# Reshaping a minibinder for an Lrp/AsnC family regulator

Target, an Lrp/AsnC family transcriptional regulator from Hyphomicrobiales (possibly one domain of it): MRAVFVQLQCAPGRTYEVADMLYEREIASELYSTSGDYDLLMKIYIEDGVDIGKFINDNVSNVPSIVRSLTTLTFKAF
Starting design, a 72-residue minibinder: MEREVAEMIQRYNPGLLGNNREHIRGFLLYKLQKYRRQGLSVEEAARKIAERMKLNKEEEELLLEYLKELEQ

The two are predicted to dock like this:
Amino acid sequence: MRAVFVQLQCAPGRTYEVADMLYEREIASELYSTSGDYDLLMKIYIEDGVDIGKFINDNVSNVPSIVRSLTTLTFKAF
Amino acid sequence: MEREVAEMIQRYNPGLLGNNREHIRGFLLYKLQKYRRQGLSVEEAARKIAERMKLNKEEEELLLEYLKELEQ
């Protein structure tokens, strides 16, 4: 497994709606509200060998009211 | 009461919404309103929220009192 971080920009007034849907799907190990251009930061653990792009499309991108997202992969720390 | 509720949620959900009490309040209000629209009582909503957030019975009672205040 490795950690993947997804930053989410939500439609105006819809951040709690998006947060609730992600929280209830139980895919996020951590879910933060953030300042700046994005509204939420989500940490997900994804099993090695899983197509990360497909996983995000199937489990995150279909949540209504997400305007844009940015996925950041992680590798073993030094 | 707001501080106490936020602190108990953070105990089991560390870092949720940046530990921001205002955002936690908004999130709880959103969830309460969602369950009320589904026909649940405030007591039933409190139980569902507490179960998902891993709160115990005593913590659920405090949450319930807070949710009742949010509806005022």

## The site and the starting contacts

The target offers a helix carrying Tyr16, Glu17, Ala19, Asp20, Tyr23 and Glu24, a loop with Glu26, and strand residues Ser29 to Ser33 plus Leu40. It is a mix of aromatic rings and acidic groups.

The binder meets it with a loop (residues 13 to 18), helix 2 and helix 3. In the loop, Asn13 hydrogen-bonds to target Tyr23, Leu16 rests against the same residue, and Leu17 pairs backbone to backbone with target Leu31. On helix 2, His23 contacts target Ser33, Phe27 and Tyr30 cover the target helix, and Lys31 and Lys34 form salt bridges with its acids. On helix 3, Arg52 and Met53 reach the Tyr23 end.

Structures and binding effects here are all computed predictions; none has been measured. Each candidate is compared with the current lead, which changes only when a candidate ranks higher.

## Helix 2 over target Tyr16

Q: Binder residue 23 sits on helix 2, near target Ser33. What does His23→Asp do?

A: The candidate ranks higher and becomes the current lead. His23 hydrogen-bonds to target Ser33 and lies against it; Asp23 hydrogen-bonds to both Ser33 and Tyr16 and lies against Tyr16. A likely reason is that the small, polar Asp suits these two hydroxyl-bearing residues.

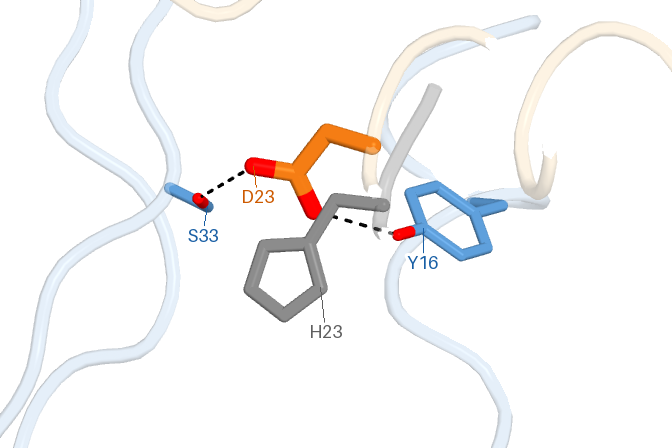
Binder His23→Asp beside target Tyr16 and Ser33, with the old side chain gray, the new one orange and the target's residues blue. The close-ups each come from a single predicted structure, whose polar contacts are dashed; the description keeps to bonds found in a majority of the models.

Q: Tyr30, further along helix 2, lies against target Tyr16, Glu17 and Asp20. What does Tyr30→Asp do?

A: This substitution is predicted to weaken binding by a large margin, so the lead stays. The model gives no dependable placement for Asp30, so its contacts can't be read. Asp lacks the aromatic ring and puts a negative charge near two target acids, which probably repels.

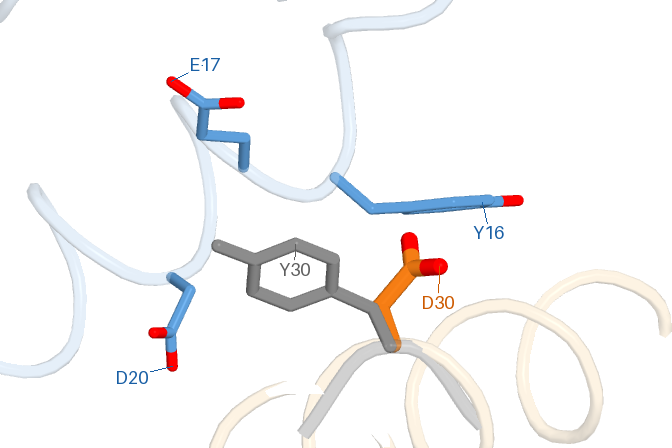
Binder Tyr30→Asp, laid onto the earlier design's pose, near target Tyr16, Glu17 and Asp20.

## The loop beside target Tyr23

Q: Asn13 is a loop residue that hydrogen-bonds to target Tyr23. What does Asn13→Leu do?

A: Predicted binding is weaker, and the lead is unchanged. Leu13 has no reliably modelled contact. Its side chain can't hydrogen-bond, so losing the link to Tyr23 is a plausible cause.

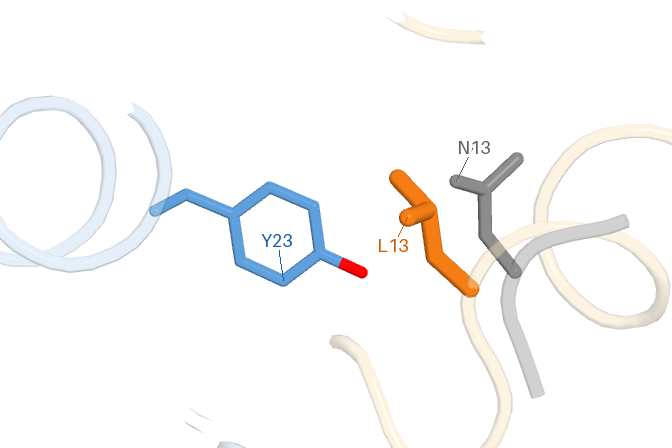
Binder Asn13→Leu near target Tyr23.

Q: What does the pair Asn13→Gln/Leu17→Phe do, with both substitutions in the loop?

A: The pair is predicted to bind much more tightly and becomes the current lead. Gln13 now lies against target Tyr23, without the earlier hydrogen bond. Phe17 keeps the backbone pairing with target Leu31 and adds contact with Tyr16 and Tyr32. The new aromatic surface probably helps, but the pair was tried together, so the credit can't be divided.

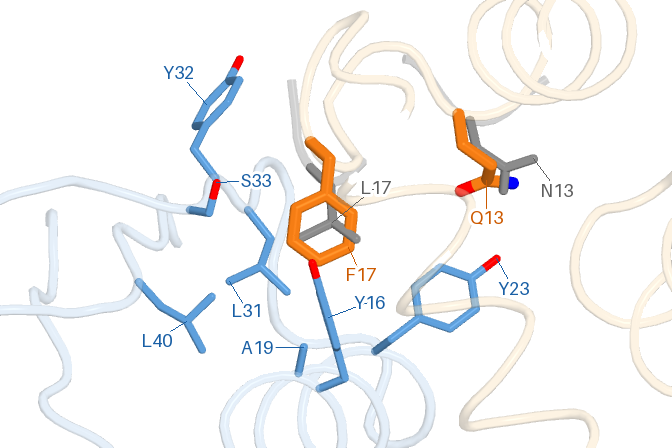
Binder Leu17→Phe and Asn13→Gln near target Tyr16, Ala19, Tyr23, Leu31, Tyr32, Ser33 and Leu40.

## Helix 2 and the neighboring loop

Q: Tyr12 on helix 1 has no steady target contact, while Tyr30 covers target Tyr16, Glu17 and Asp20. What does Tyr12→Lys/Tyr30→Phe do?

A: This candidate ranks higher and is carried forward as the current lead. Lys12 still has no steady contact, and Phe30 touches the same three target residues as Tyr30 did. The ring, rather than its hydroxyl, may be what matters at 30. Gln13 also regains a hydrogen bond to target Tyr23, and the two substitutions share any credit.

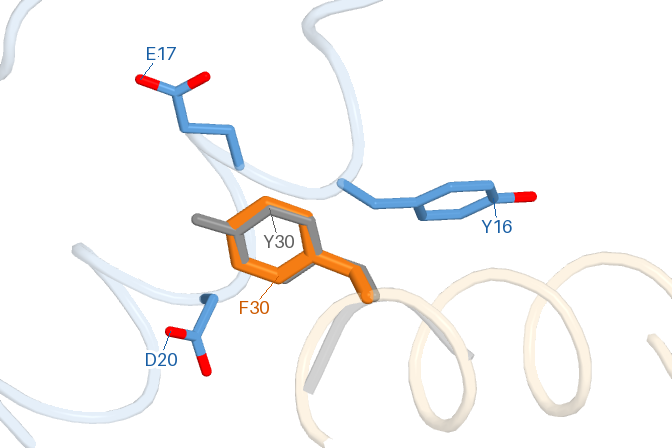
Binder Tyr30→Phe near target Tyr16, Glu17 and Asp20.

Q: Gly15 pairs through its backbone with target Leu31, and Phe27 lies against target Tyr16, Ala19, Asp20 and Tyr23. What does Gly15→Lys/Phe27→Tyr do?

A: The combination is expected to hurt badly, and the lead stays. Lys15 keeps the backbone pairing and touches target Tyr23 and Ser29. Tyr27 gains a hydrogen bond to Asp20 but loses Ala19 and Tyr23, and binder Met53 also loses Tyr23. The added hydroxyl may fit poorly in a largely nonpolar contact, though Lys15 could equally be to blame.

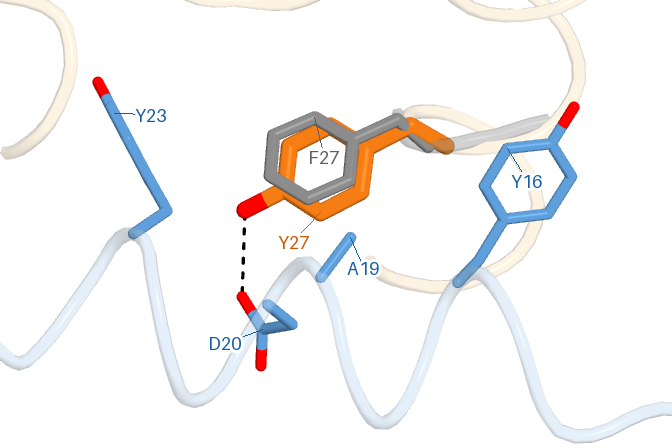
Binder Phe27→Tyr near target Tyr16, Ala19, Asp20 and Tyr23.

Q: Phe17 lies against target Tyr16 and Tyr32, and Gly15 is two residues before it. What does Gly15→His/Phe17→Thr do?

A: Predicted binding is far weaker, and the lead is kept. Neither new residue is placed reliably. Thr is smaller than Phe and has no ring to offer the target's tyrosines, which may account for part of the drop; the share due to His15 is unknown.

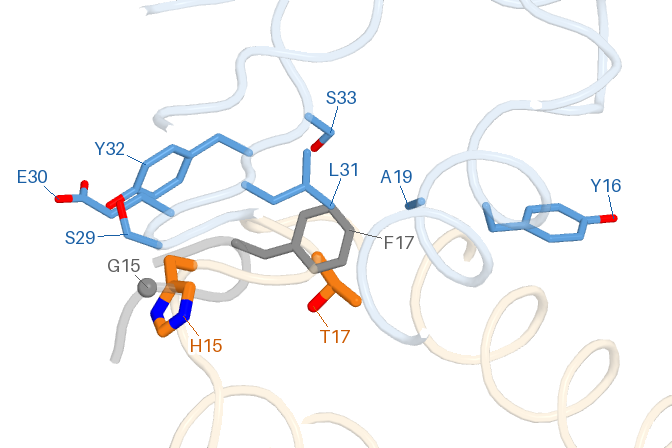
Binder Phe17→Thr and Gly15→His near target Tyr16, Ala19, Ser29, Glu30, Leu31, Tyr32 and Ser33.

Q: What does Gly15→Ser do on its own?

A: It ranks lower, and the lead stays. The contacts don't explain this: Ser15 keeps the backbone pairing with target Leu31, hydrogen-bonds to the backbone of Ser29 and touches Glu30. Perhaps even a small side chain carries a cost here that the contact list doesn't show.

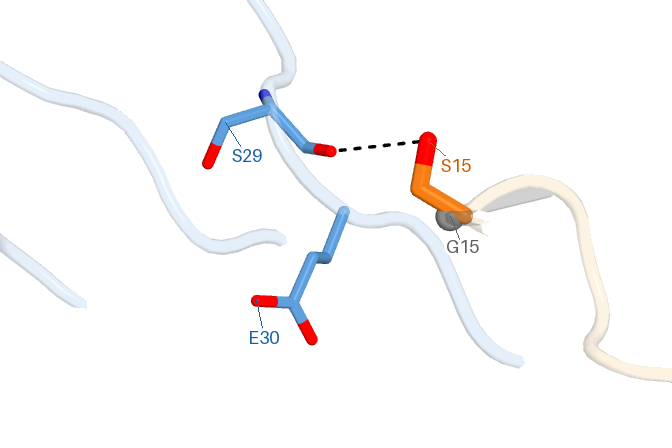
Binder Gly15→Ser near target Ser29 and Glu30.

## Helix 3 at the target's Tyr23 end

Q: Arg52 on helix 3 hydrogen-bonds to the backbone of target Tyr23 and lies against Tyr23, Glu24 and Glu26. What does Leu16→Ile/Arg52→Gln do?

A: This pair is predicted to bind more weakly, so the lead is unchanged. Ile16 still rests against target Tyr23. Gln52 loses the side-chain contacts and keeps only a hydrogen bond from its own backbone to Tyr23. Gln is neutral, so it can't offer the two acids a positive charge, a likely but not isolated cause.

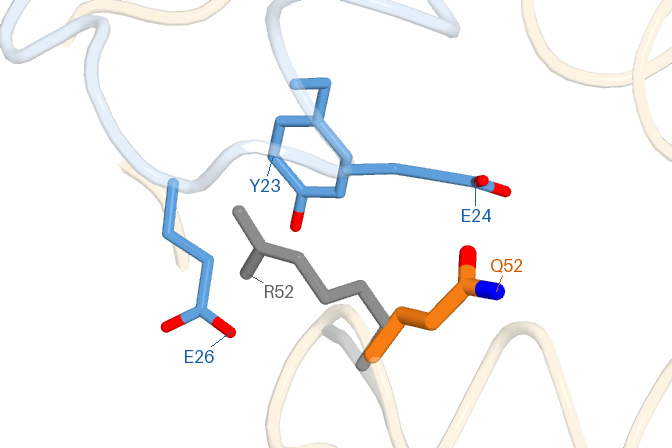
Binder Arg52→Gln near target Tyr23, Glu24 and Glu26.

Q: Gly26 on helix 2 makes only marginal contact with target Tyr16, and Met53 on helix 3 lies against target Tyr23. What does Gly26→Met/Met53→Thr do?

A: The candidate ranks far lower and is set aside. Met26 gains contact with Tyr16, while Thr53 is left with only a marginal touch on Tyr23. Thr is shorter and less greasy than Met, which may matter, but either substitution could be responsible.

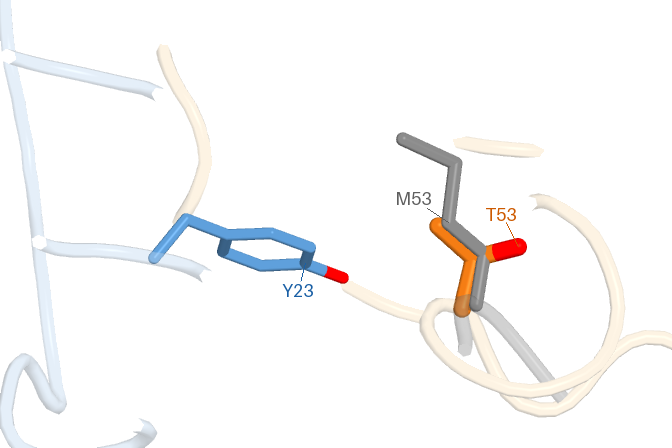
Binder Met53→Thr near target Tyr23.

## Helix 2 charges and rings

Q: Lys34 forms a salt bridge with target Asp20. What does Gly26→Ser/Lys34→Tyr do?

A: Predicted binding drops sharply, and the lead stays. Neither new residue has a dependable placement. Tyr34 lacks the positive charge that pairs with Asp20, a plausible reason, although Ser26 came along with it.

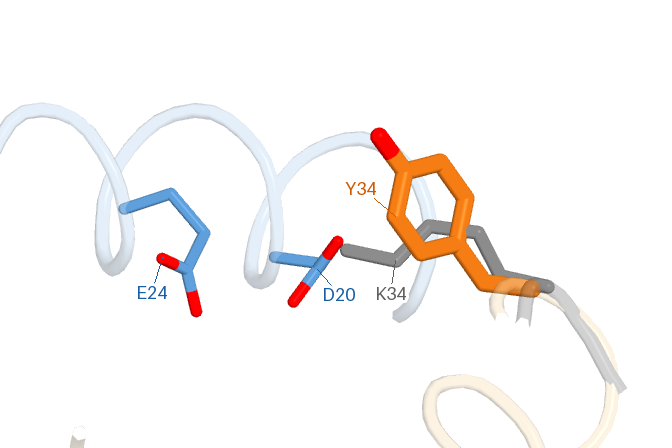
Binder Lys34→Tyr, laid onto the earlier design's pose, near target Asp20 and Glu24.

Q: Asp23 hydrogen-bonds to target Tyr16 and Ser33. What does Asp23→Glu do?

A: This substitution is predicted to weaken binding, and the lead holds. Glu23 keeps both hydrogen bonds and the negative charge, but it lies against Ser33 instead of Tyr16. The longer side chain probably fits less well.

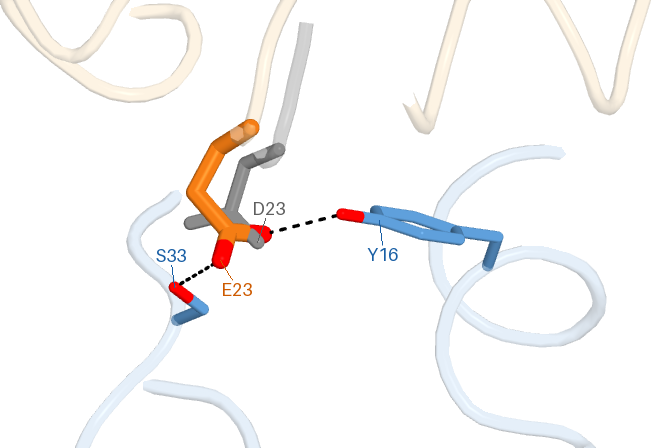
Binder Asp23→Glu near target Tyr16 and Ser33.

Q: What does Asp23→His/Phe30→Tyr do, two substitutions on the same helix?

A: It ranks far lower, and the lead is unchanged. His23 keeps both hydrogen bonds but, like Glu23, shifts from Tyr16 to Ser33. Tyr30 touches the same target residues as Phe30, so the contacts don't explain the size of the drop or divide it between the two.

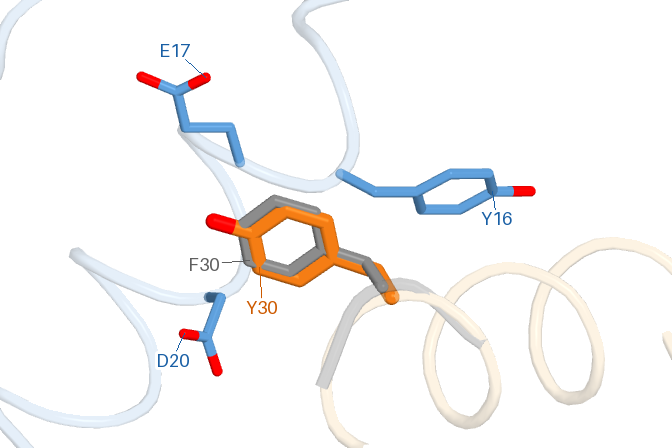
Binder Phe30→Tyr near target Tyr16, Glu17 and Asp20.

## Arg52 and the loop glycines

Q: Gly18 makes a marginal contact with target Tyr32. What does Gly18→Ser/Arg52→Tyr do?

A: Predicted binding is weaker, so the lead remains. Ser18 changes little in the contacts. Tyr52 touches only target Glu24, losing Tyr23 and Glu26, even as binder Phe17 gains Ala19, Leu31 and Leu40. The missing positive charge beside the acids is a reasonable explanation.

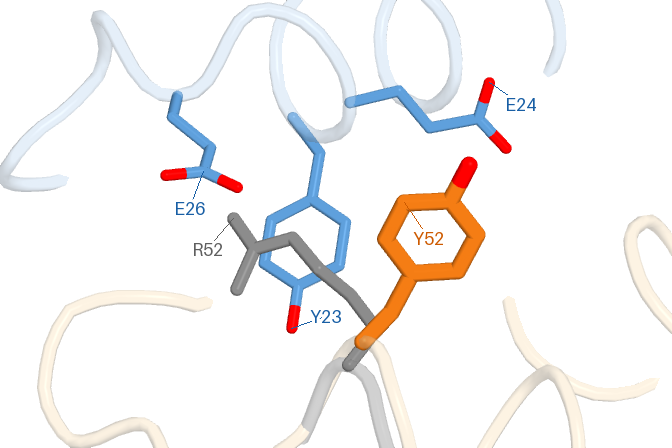
Binder Arg52→Tyr near target Tyr23, Glu24 and Glu26.

Q: What does Gly15→Arg do alone?

A: It is expected to hurt a great deal, and the lead stays. Arg15 keeps the backbone pairing with target Leu31 and touches Glu30. Binder Arg52, meanwhile, swaps its hydrogen bond to the Tyr23 backbone for a salt bridge with Glu26. A bulky side chain at 15 may disturb its surroundings.

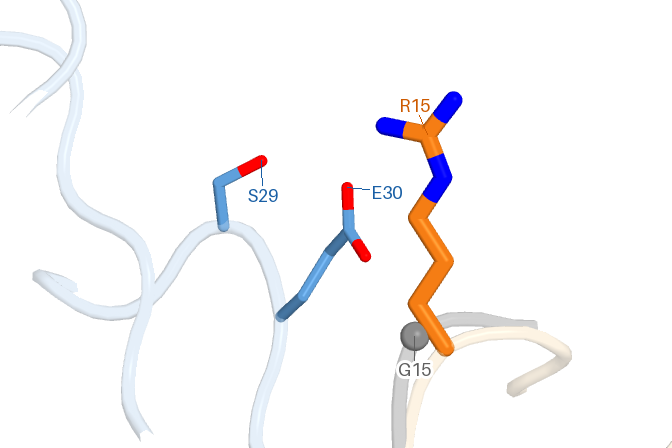
Binder Gly15→Arg near target Ser29 and Glu30.

Q: What does Gly15→Arg/Arg52→Phe do?

A: This candidate also ranks far lower, and the lead is kept. Phe52 still lies against target Tyr23 and Glu24 but loses Glu26 and the backbone hydrogen bond. Binder Phe17, Phe27 and Met53 each lose a tyrosine contact. Arg15 alone already brings a large drop, so the effect of Phe52 stays unclear.

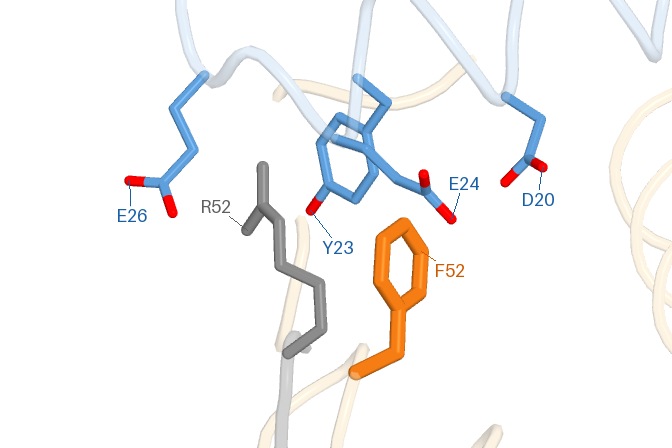
Binder Arg52→Phe near target Asp20, Tyr23, Glu24 and Glu26.

## Helix 2 at residues 22 and 23

Q: Glu22 makes only marginal contact with target Tyr16. What does Glu22→Ile/Asp23→Glu do?

A: Binding is predicted to be much weaker, and the lead stands. Glu23 makes the same contacts as it does alone, where the drop is smaller. The further loss therefore appears with Ile22, yet its contact with Tyr16 remains marginal, so the contacts don't explain it.

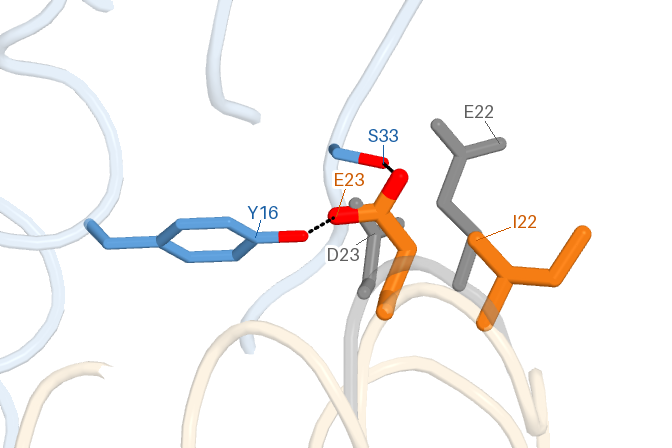
Binder Asp23→Glu and Glu22→Ile near target Tyr16 and Ser33.

## The loop at residue 13

Q: Gln13 hydrogen-bonds to target Tyr23. What does Gln13→Phe do?

A: The candidate ranks lower, and the lead is retained. Phe13 lies against target Tyr23 and Ser29, but its side chain can't hydrogen-bond. Binder Arg52 also loses its side-chain contacts with Tyr23 and Glu24, though it gains new hydrogen bonds to both. The lost polar link at 13 is a likely factor.

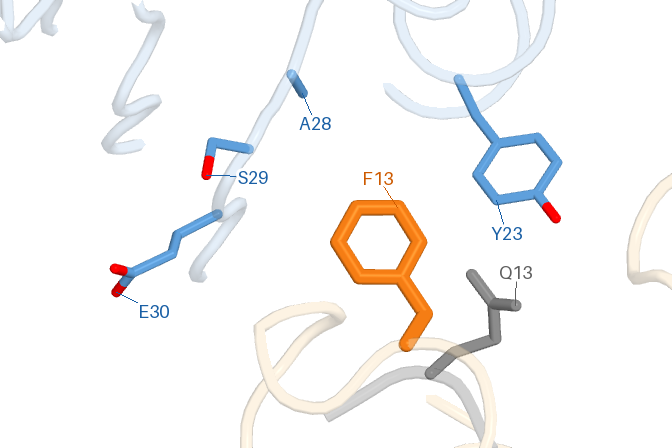
Binder Gln13→Phe near target Tyr23, Ala28, Ser29 and Glu30.

## The final design

The best design overall is the Tyr12→Lys/Tyr30→Phe candidate, which also carries His23→Asp, Asn13→Gln and Leu17→Phe. It ranks far higher than the starting design, and its interface is modelled with confidence.

Final design: MEREVAEMIQRKQPGLFGNNREDIRGFLLFKLQKYRRQGLSVEEAARKIAERMKLNKEEEELLLEYLKELEQ

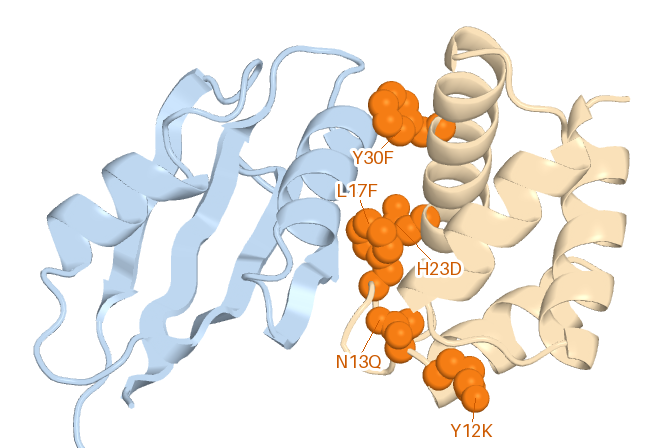
The whole final complex, with the target pale blue, the binder pale orange, and the side chains that differ from the start shown as orange spheres.

## What this target wants from a binder

The predictions favor aromatic side chains over the target's helix and strand tyrosines. Phe at 17, 27 and 30 fills that role in the final design, but each was only changed alongside another residue, apart from Asp at 30, which is strongly disfavored.

They favor a polar residue at 13, where Gln hydrogen-bonds to target Tyr23; Leu and Phe each rank lower there. At 23 they favor the compact Asp, since the longer Glu ranks lower even with the same hydrogen bonds.

They favor keeping positive charge near the target's acids. Lys31, never varied, pairs with Asp20 and Glu24, and Lys34 pairs with Asp20. Arg52 reaches Tyr23, Glu24 and Glu26. Every replacement at 34 or 52 ranks lower, though always with a partner substitution. Met53 against Tyr23 also looks worth keeping, with the same caution.

What to avoid is clearest at Gly15. Ser and Arg each rank lower alone, and Lys and His do so in pairs, even where new contacts appear. Extra contacts, then, aren't a reliable sign of stronger predicted binding.